Fitting a minibinder to a bis(5'-nucleosyl)-tetraphosphatase

The site posed a mixed chemical problem: an exposed strand edge offered backbone hydrogen bonds, while aromatic rings beside it lay among charged and polar groups. A binder had to cover the rings without stranding those groups. The target was the asymmetrical bis(5'-nucleosyl)-tetraphosphatase of the Parcubacteria group, and the binder had 64 residues. All structures and outcomes here were computed, not measured, and real binding may differ.

Target sequence: MIREKSVGIILFRYNNRDKEIQYLVLYHRGTYWNFPKGKVETGESEIETAKRELMEETGISNIQPVKGWRQQTNFFFKEDRGGKQELIKKDFILYLAKMPKDAEVKISGEHNGFAWFNYKVAGKYLKFKSLKEIMQEADSYVSKQIEEYRKRKSNQRKKK

Starting binder: MIKVYEDKDYVYLTLEGTEVVFRKDGVVVIIRNKNGVSVEIHFKDIDEEVKKELKKIILDVAEQ

In silico complex, binder last:
């Protein structure tokens, strides 16, 4: 059995036109959708891995991971390595961050597309139940943060 | 009833409050339903696998 650790980022934006929180997911051939992610390399922290993989896969930099927000799951799969079927245990760590202002997604040749989905649609296309649950946890957090931000902006306008 | 129209850069398809907008340079699709659900999808290429996936996403958004 081989053990791997990957780290990814749930990247969110608020779509003002449609009044909706949206999350970035990447598309691979074989009808596979997932968050931007990759394997931890020797000497990297989890956040260093997440930022490097996000930049490599989407061209996005200068994210600020939400302090204290970290989700973890694990799953098993089989993969052919050197003509031998190997059982892989993957630990998958997810951080949360806002899409930087004026950033654009530029996917590499390894990915065949990307989407901005709300949490319900994203949940349908994330393969594992644990990822669907983490997507729900992320959306609950972001929804609360947006509501708190709106309250502060309203109070500032009244004081001006 | 399905309504289809287009301009220079986009094709618009509407059905019962769901709108699908295709950018003609091949690969940006925006789907909006009557309940305020929207998605934005970008593909590098449109092939048979992508067509099947896109149909599924359109139906899923229309049902929200």
């Amino acid at each position: 059995m081989i053990r791997e650790k990957s780290v990814g980022i749930i990247l969110f934006r608020y779509n003002n036109r449609d009044k909706e929180i949206q999350y970035l997911v990447l598309y691979h051939r074989g009808t596979y959708w997932n968050f931007p992610k990759g394997k931890v390399e020797t000497g990297e922290s989890e956040i260093e891995t997440a930022k490097r993989e996000l930049m490599e896969e989407t061209g996005i930099s200068n994210i600020q991971p939400v302090k204290g927000w970290r989700q973890q799951t694990n799953f098993f799969f089989k993969e052919d390595r050197g003509g031998k079927q190997e059982l892989i245990k993957k630990d998958f760590i997810l951080y949360l961050a806002k899409m930087p202002k004026d950033a654009e997604v530029k996917i590499s040749g390894e990915h065949n597309g990307f989407a901005w989905f709300n949490y319900k649609v994203a949940g349908k296309y994330l393969k594992f139940k644990s990822l669907k649950e983490i997507m729900q946890e992320a959306d609950s957090y972001v929804s609360k943060q947006i509501e708190e931000y709106r309250k502060r902006k309203s109070n500032q306008r009244k004081k001006k | 009833m399905i309504k289809v129209y287009e301009d220079k850069d986009y094709v618009y398809l509407t059905l019962e409050g769901t709108e699908v907008v295709f950018r003609k340079d091949g690969v940006v699709v925006i789907i909006r339903n009557k309940n305020g659900v929207s998605v934005e999808i970008h593909f590098k290429d449109i092939d048979e696998e992508v067509k099947k996936e896109l149909k599924k996403i359109i139906l899923d958004v229309a049902e929200q």

The binder's fifth strand paired with the target at Phe114 and Trp116. The following loop reached the target's Ile107 and Asn112, and the binder's helix lay across target residues Tyr27, Trp33, Lys124 and Tyr125. Each trial edited the current lead, initially this starting design.

In trial 1, H42L+D60L ranked far lower. On the binder's strand, Leu42 kept the backbone pairing and side-chain contact that histidine had made with the target's Phe114. In the helix, Leu60 still touched the target's Lys124 and Tyr125 but gave up aspartate's salt bridge and hydrogen bond to them. That loss may have mattered, although neither edit was tested alone.

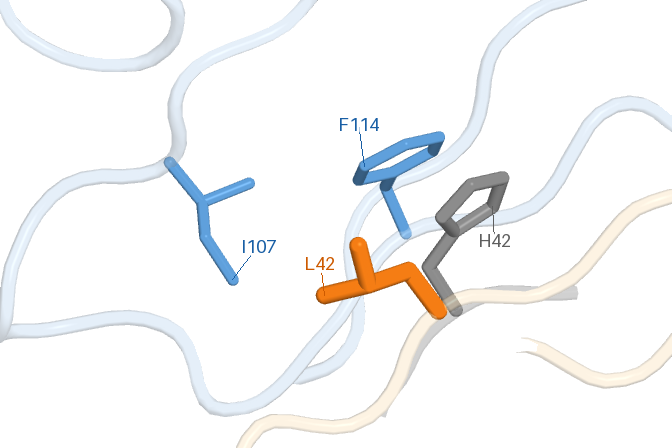
H42L near the target's Ile107 and Phe114, with the old side chain gray, the new one orange and target residues blue. Throughout, dashed lines are the polar contacts of just the one model drawn; the text follows the consensus of the predictions, so the two can differ.

Trial 2, I41V+K44I, left the ranking about level, and the current lead stayed. Val41 met the target's Ala115 as isoleucine had. In the loop, Ile44 lost lysine's hydrogen bonds to the target backbone at Ser108 and His111, but still rested against Ile107 and paired with Asn112. The lysine's charged tip appeared dispensable.

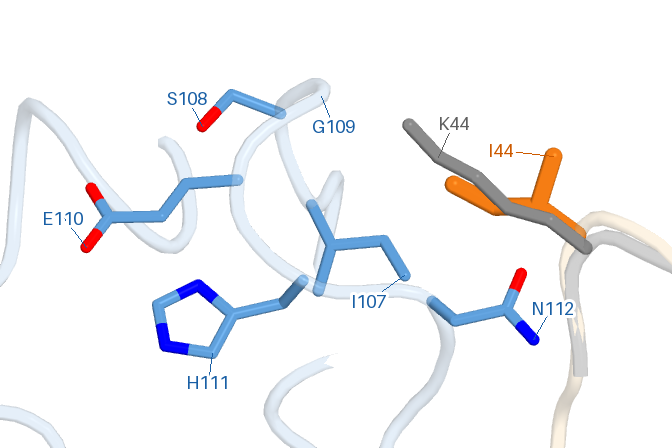
K44I beside the target stretch from Ile107 to Asn112.

With I41A+Q64L in trial 3, the modelled interface improved, and both edits were carried forward. The small Ala41 only grazed the target's Phe114 and Ala115. At the binder's end, Leu64 settled against the target's Lys124, which glutamine had hardly reached. Leucine plausibly suited the hydrocarbon part of that lysine, but the gain belonged to the pair. It came despite lost contacts with the target's Tyr27 and Arg29.

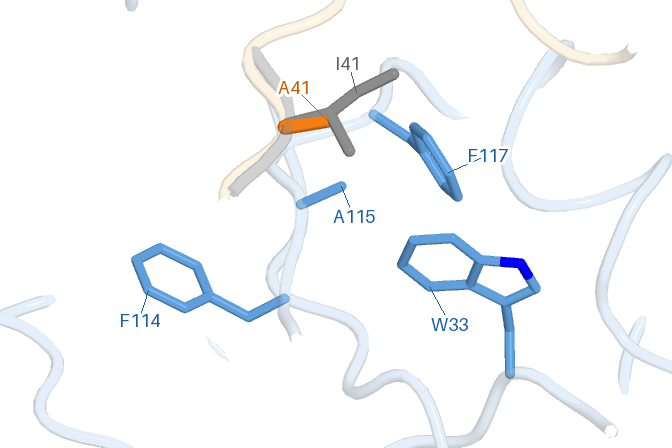
I41A among the target's Trp33, Phe114, Ala115 and Phe117.

E48K+E49D, in trial 4, made no appreciable difference and was not kept. Helix position 48 had no steady target contact with either charge. The binder's Glu49 only skimmed the target's Tyr27, Arg29 and Gly30 in this lead, so shortening it probably sacrificed little.

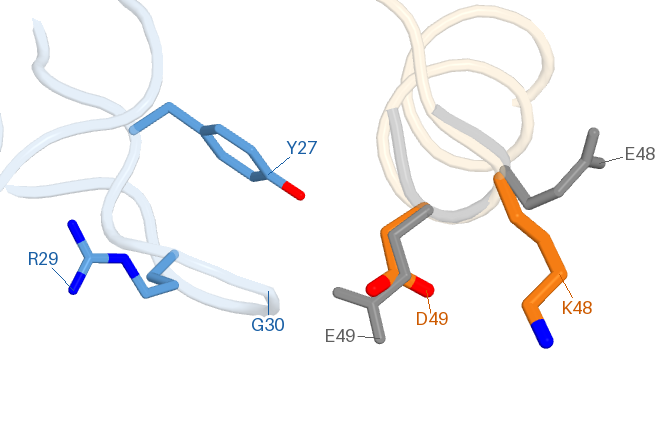
E48K+E49D with the target's Tyr27, Arg29 and Gly30.

Trial 5 introduced G36R+V50H, which ranked lower. Arg36, on the binder's fifth strand, remained at the fringe of the target's Asp18 and Glu20 and formed no salt bridge. His50 in the helix met the target's Tyr27 more fully than valine had, and salt bridges to the target's Arg29 appeared elsewhere. These contacts did not explain the decline.

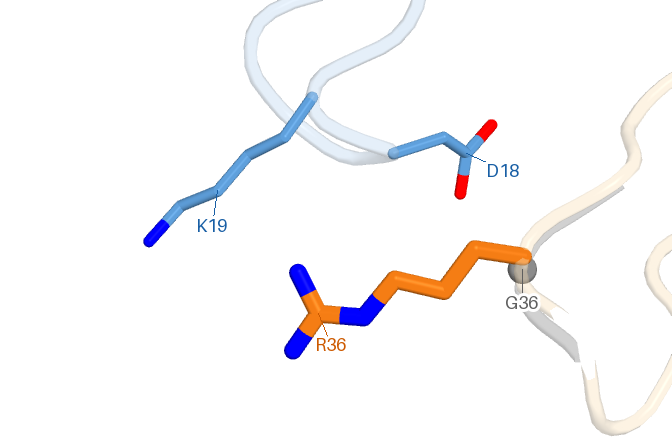
G36R near the target's Asp18 and Lys19.

The modelled interaction got stronger in trial 6 with L13I+V27N, which became the current lead. Neither position, on the binder's second and fourth strands, touched the target steadily before or after. However, the binder's Glu49 now hydrogen-bonded to the target's Tyr27 and Gly30 backbone and lay against Arg29. The edits may have acted indirectly, by adjusting how the binder's sheet supported its helix.

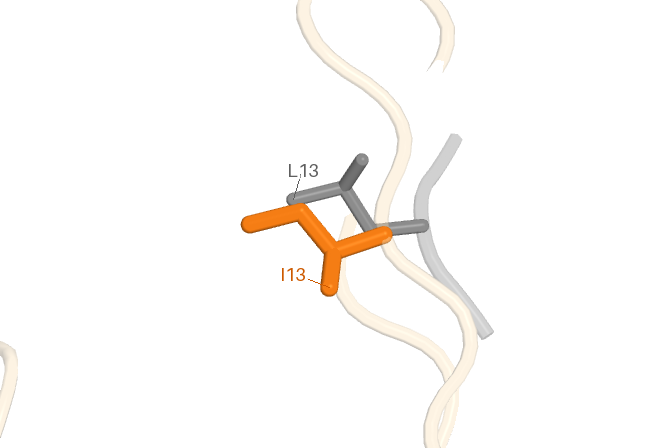
L13I, with no target residue close enough to be drawn.

In trial 7, E40P+K44Y ranked far lower, and the binder could not be placed reliably. Its Glu40 had formed a salt bridge with the target's Arg13 and paired with the backbone of Trp116. Proline has neither the charge nor an amide hydrogen, making it a likely cause. Tyrosine in place of the lysine beside the target's Ile107 and Asn112 could also have contributed.

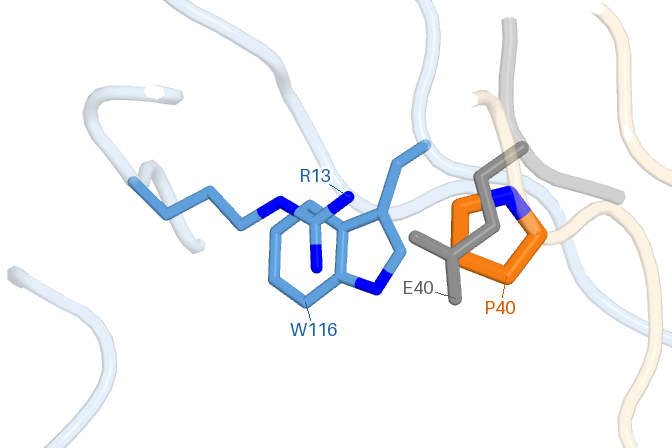
E40P laid onto the earlier design's pose, with the target's Arg13 and Trp116.

The modelled interface deteriorated with S38R+V39M in trial 8. The binder's Ser38 had hydrogen-bonded to the target's Asp18, Glu20 and Gln22, whereas arginine kept only a backbone bond to Gln22. A short hydroxyl seemed to fit this acidic patch better than a long cation. Next door, Met39 retained valine's contact with the target's Phe117 but lost Val121.

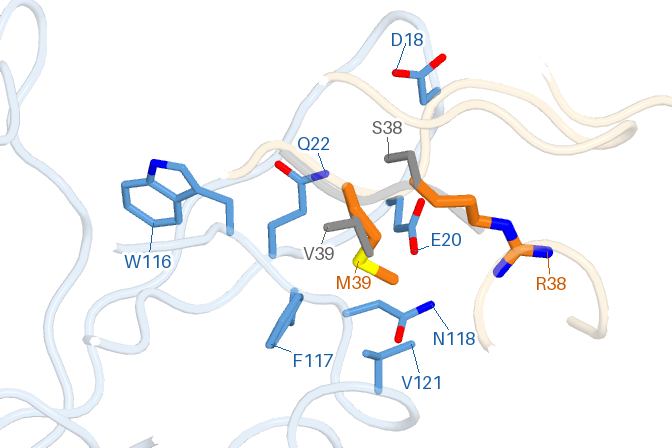
S38R+V39M with the target's Asp18, Glu20, Gln22, Phe117 and Val121.

Trial 9, G36L+F43W, ranked far lower and gave no dependable binding arrangement. The binder's Phe43 had nestled against the target's Tyr27 and Trp33, where a larger ring might not fit. Replacing the binder's Gly36, which had scarcely met the target, could instead have strained the strand. The trial could not separate these possibilities.

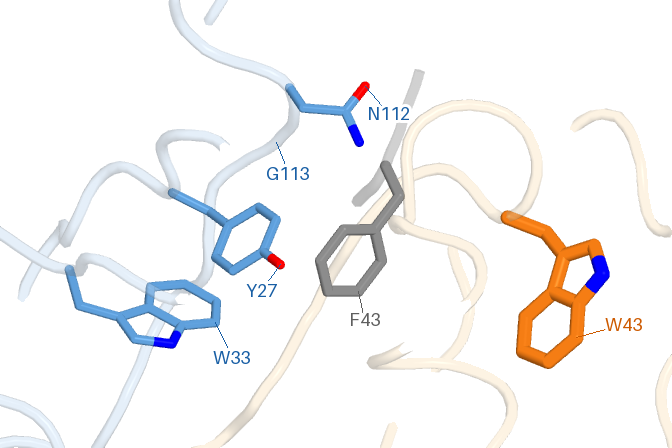
F43W laid onto the earlier design's pose, with the target's Tyr27, Trp33, Asn112 and Gly113.

For E49D+V50I in trial 10, the ranking held about steady and the current lead was retained. The shorter Asp49 lost glutamate's contacts with the target's Tyr27, Arg29 and Gly30. Ile50 leaned on that tyrosine, while the binder's Phe43 lost touch with it. Either these changes offset each other or the Glu49 bonds counted for little.

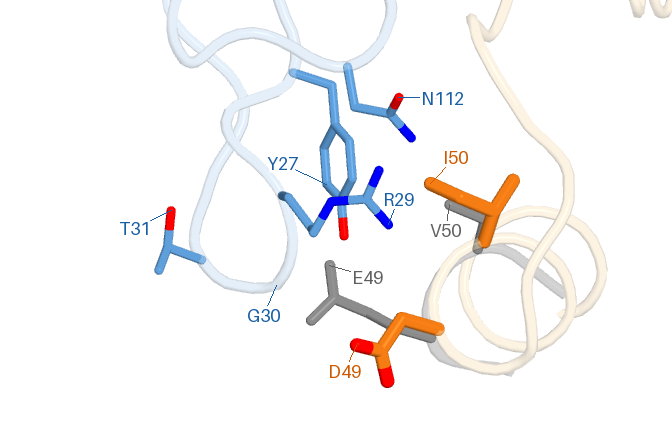
E49D+V50I with the target's Tyr27, Arg29 and Gly30.

V39L+L64F weakened the modelled interaction in trial 11. Like methionine before it, Leu39 touched the target's Phe117 but not Val121. The terminal Phe64 spread over the target's Lys120, Val121 and Lys124, yet the binder's helix lost contacts with Arg29, Trp33 and Tyr125. Extra bulk may have shifted how the binder sat.

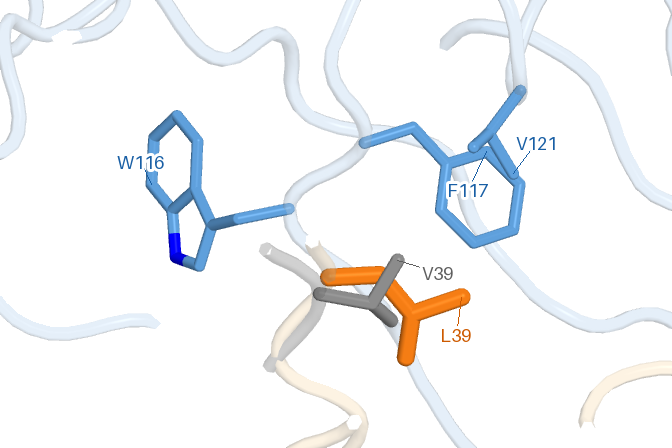
V39L near the target's Trp116, Phe117 and Val121.

Trial 12, D45R+L54I, ranked about the same and was set aside. Reversing the charge at binder loop position 45 removed a salt bridge to the target's Arg29 and left only a glancing contact with Asn112. Helix position 54 had no lasting target contact in either form. The salt bridge seemed to contribute little, as is common for ion pairs exposed to water.

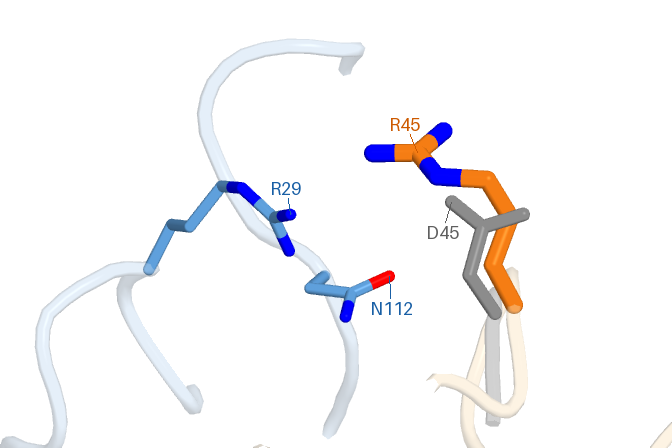
D45R with the target's Arg29 and Asn112.

In trial 13, K44F+D60L ranked lower. Phe44 preserved the loop's contacts with the target's Ile107 and Asn112 but lost the bond to His111, a loss tolerated with isoleucine. Leu60 reached the target's Val121 but again gave up the hydrogen bond to Tyr125, and the binder's Leu64 came away from Lys124. Both designs containing D60L had declined, which pointed toward aspartate there without proving it.

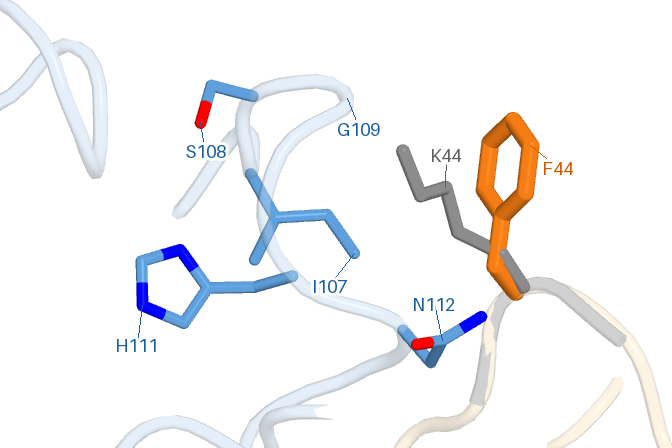
K44F beside the target's Ile107, Ser108, His111 and Asn112.

With V37P+L64V in trial 14, the modelled interface deteriorated. Pro37 sat closer to the target's Asn118 and Val121 than valine had, but the binder's Val39 lost its own contact with Val121. The shorter Val64 hardly reached the target's Lys124. Proline may have distorted the strand, and leucine may have offered a better length at the terminus.

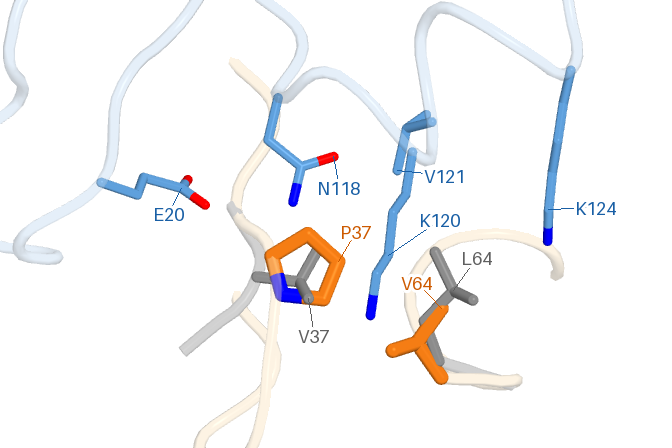
V37P+L64V with the target's Asn118, Val121 and Lys124.

The modelled interaction got weaker for D45A+E53Y in trial 15. Ala45 gave up the salt bridge to the target's Arg29, which had already looked expendable. In the helix, Tyr53 added contact with the target's Tyr125 and a bond to the Thr31 backbone but lost glutamate's hydrogen bond to Trp33. The binder's Ile57 also lost contact with that tryptophan, suggesting that the new ring disturbed the fit.

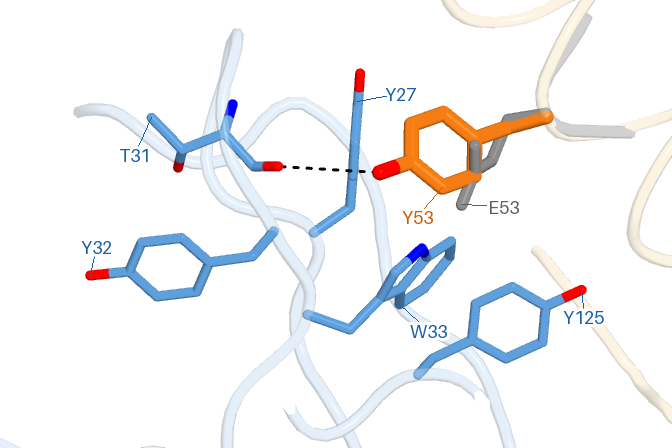
E53Y among the target's Tyr27, Thr31, Trp33 and Tyr125.

Trial 16, K44R+K56T, left the ranking essentially unchanged, so the current lead stood. Arg44 added hydrogen bonds to the target backbone at Ile107 and Ser108, while Thr56 largely withdrew from the target's Tyr125, which lysine had lain against. A gain in the loop may have balanced a loss in the helix, or both were minor.

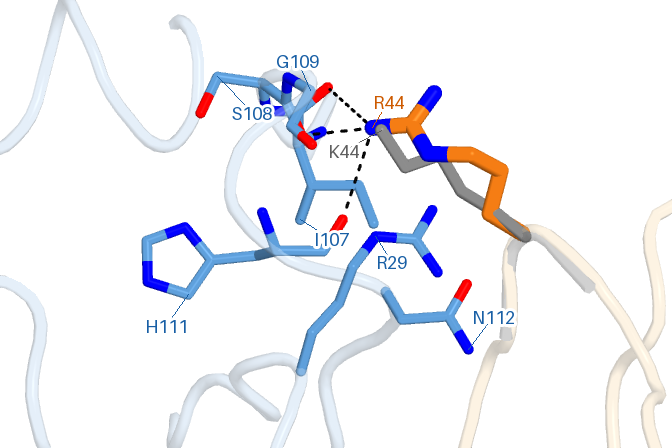
K44R with the target's Arg29 and the stretch from Ile107 to Asn112.

R32M+E53D, in trial 17, also ranked about level and was not adopted. On the binder's fourth strand, Met32 removed both an unfavorable approach to the target's Arg17 and a salt bridge with Asp18, effects that may have cancelled. Asp53 no longer reached the target's Trp33 but hydrogen-bonded to Tyr27 and Thr31, so the shorter acid apparently found adequate partners.

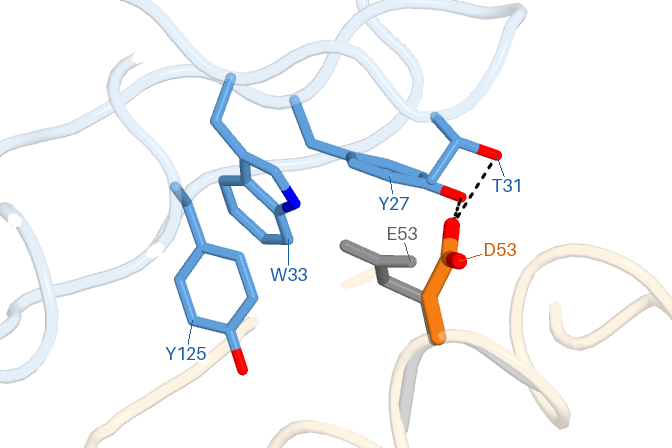
E53D with the target's Tyr27, Thr31, Trp33 and Tyr125.

In trial 18, V39Q+E40L ranked far lower, with no trustworthy placement on the target. Glutamine put a polar group where the binder's valine had met the target's Phe117 and Val121. Leu40 could in principle still pair through its backbone, but could not form the salt bridge to the target's Arg13. Either mismatch might have been responsible.

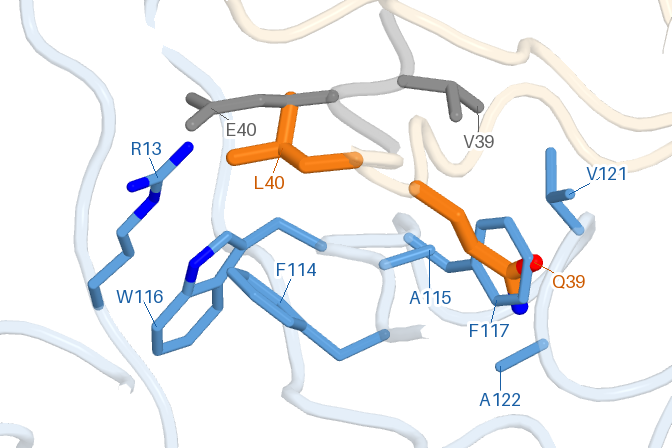
V39Q+E40L laid onto the earlier design's pose, with the target's Arg13, Trp116, Phe117 and Val121.

The modelled interface deteriorated sharply with V39F+H42F in trial 19. Phe39 touched the target's Ala115 and Phe117 but lost Val121, and Phe42 added contact with Ile107 while remaining paired with Phe114. Elsewhere, the binder's Glu40, Glu49 and Glu53 lost contacts with the target's Trp116, Tyr27 and Trp33, respectively. The larger rings seemed to gain local contact at their neighbors' expense.

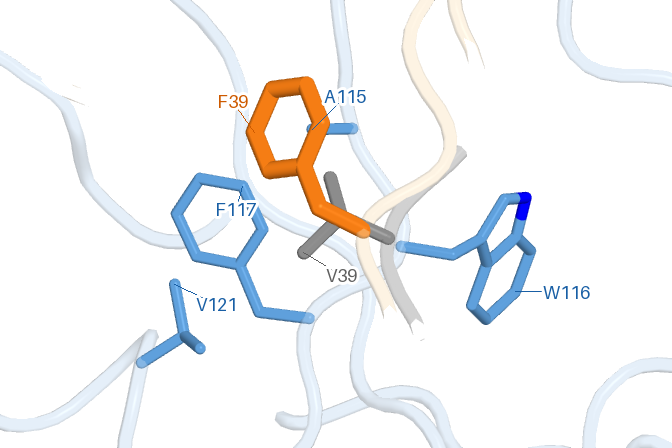
V39F with the target's Ala115, Trp116, Phe117 and Val121.

The best design was the lead from trial 6, carrying L13I+V27N+I41A+Q64L. It ranked far higher than the start, and its interface was predicted with confidence.

Final binder: MIKVYEDKDYVYITLEGTEVVFRKDGNVVIIRNKNGVSVEAHFKDIDEEVKKELKKIILDVAEL

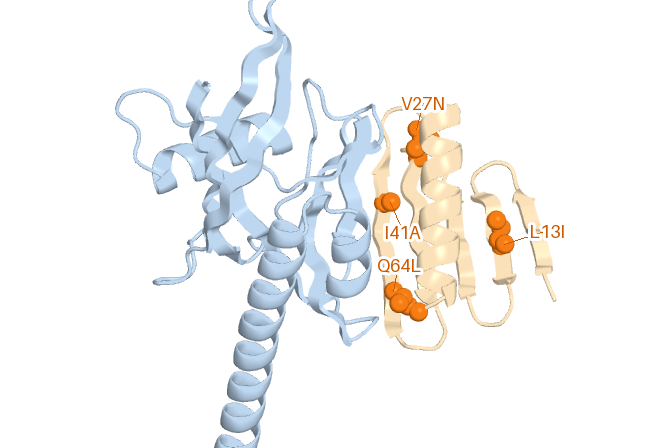
The whole final complex, with the target pale blue, the binder pale orange and side chains that differ from the start as orange spheres.

The predictions favored an intact strand pairing with the target's Asn112, Phe114 and Trp116, through binder positions 44, 42 and 40. Along that strand they favored a small hydroxyl at 38 for the target's acidic patch, compact valine at 39 for Phe117 and Val121, and glutamate at 40 for Arg13. Binder position 41 could be as small as alanine, with histidine at 42 and phenylalanine at 43, the latter facing the target's Tyr27 and Trp33. Along the helix, they favored acids at 53 and 60 to bond with the target's aromatic side chains, Ile57 against Trp33 and Tyr125, and a terminal leucine against Lys124.

Binder position 44 tolerated lysine, arginine or isoleucine, and the contacts from 32, 45, 49 and 56 appeared negotiable. The predictions disfavored designs with proline in the pairing strand, larger residues at 36, 38, 39 or 43, hydrophobic replacements at 40, 42 or 60, or aromatic rings at 44, 53 or 64. Because every edit came in a pair, these preferences remained inferences. Added contact alone was a poor guide, and one of the gains came from positions away from the interface.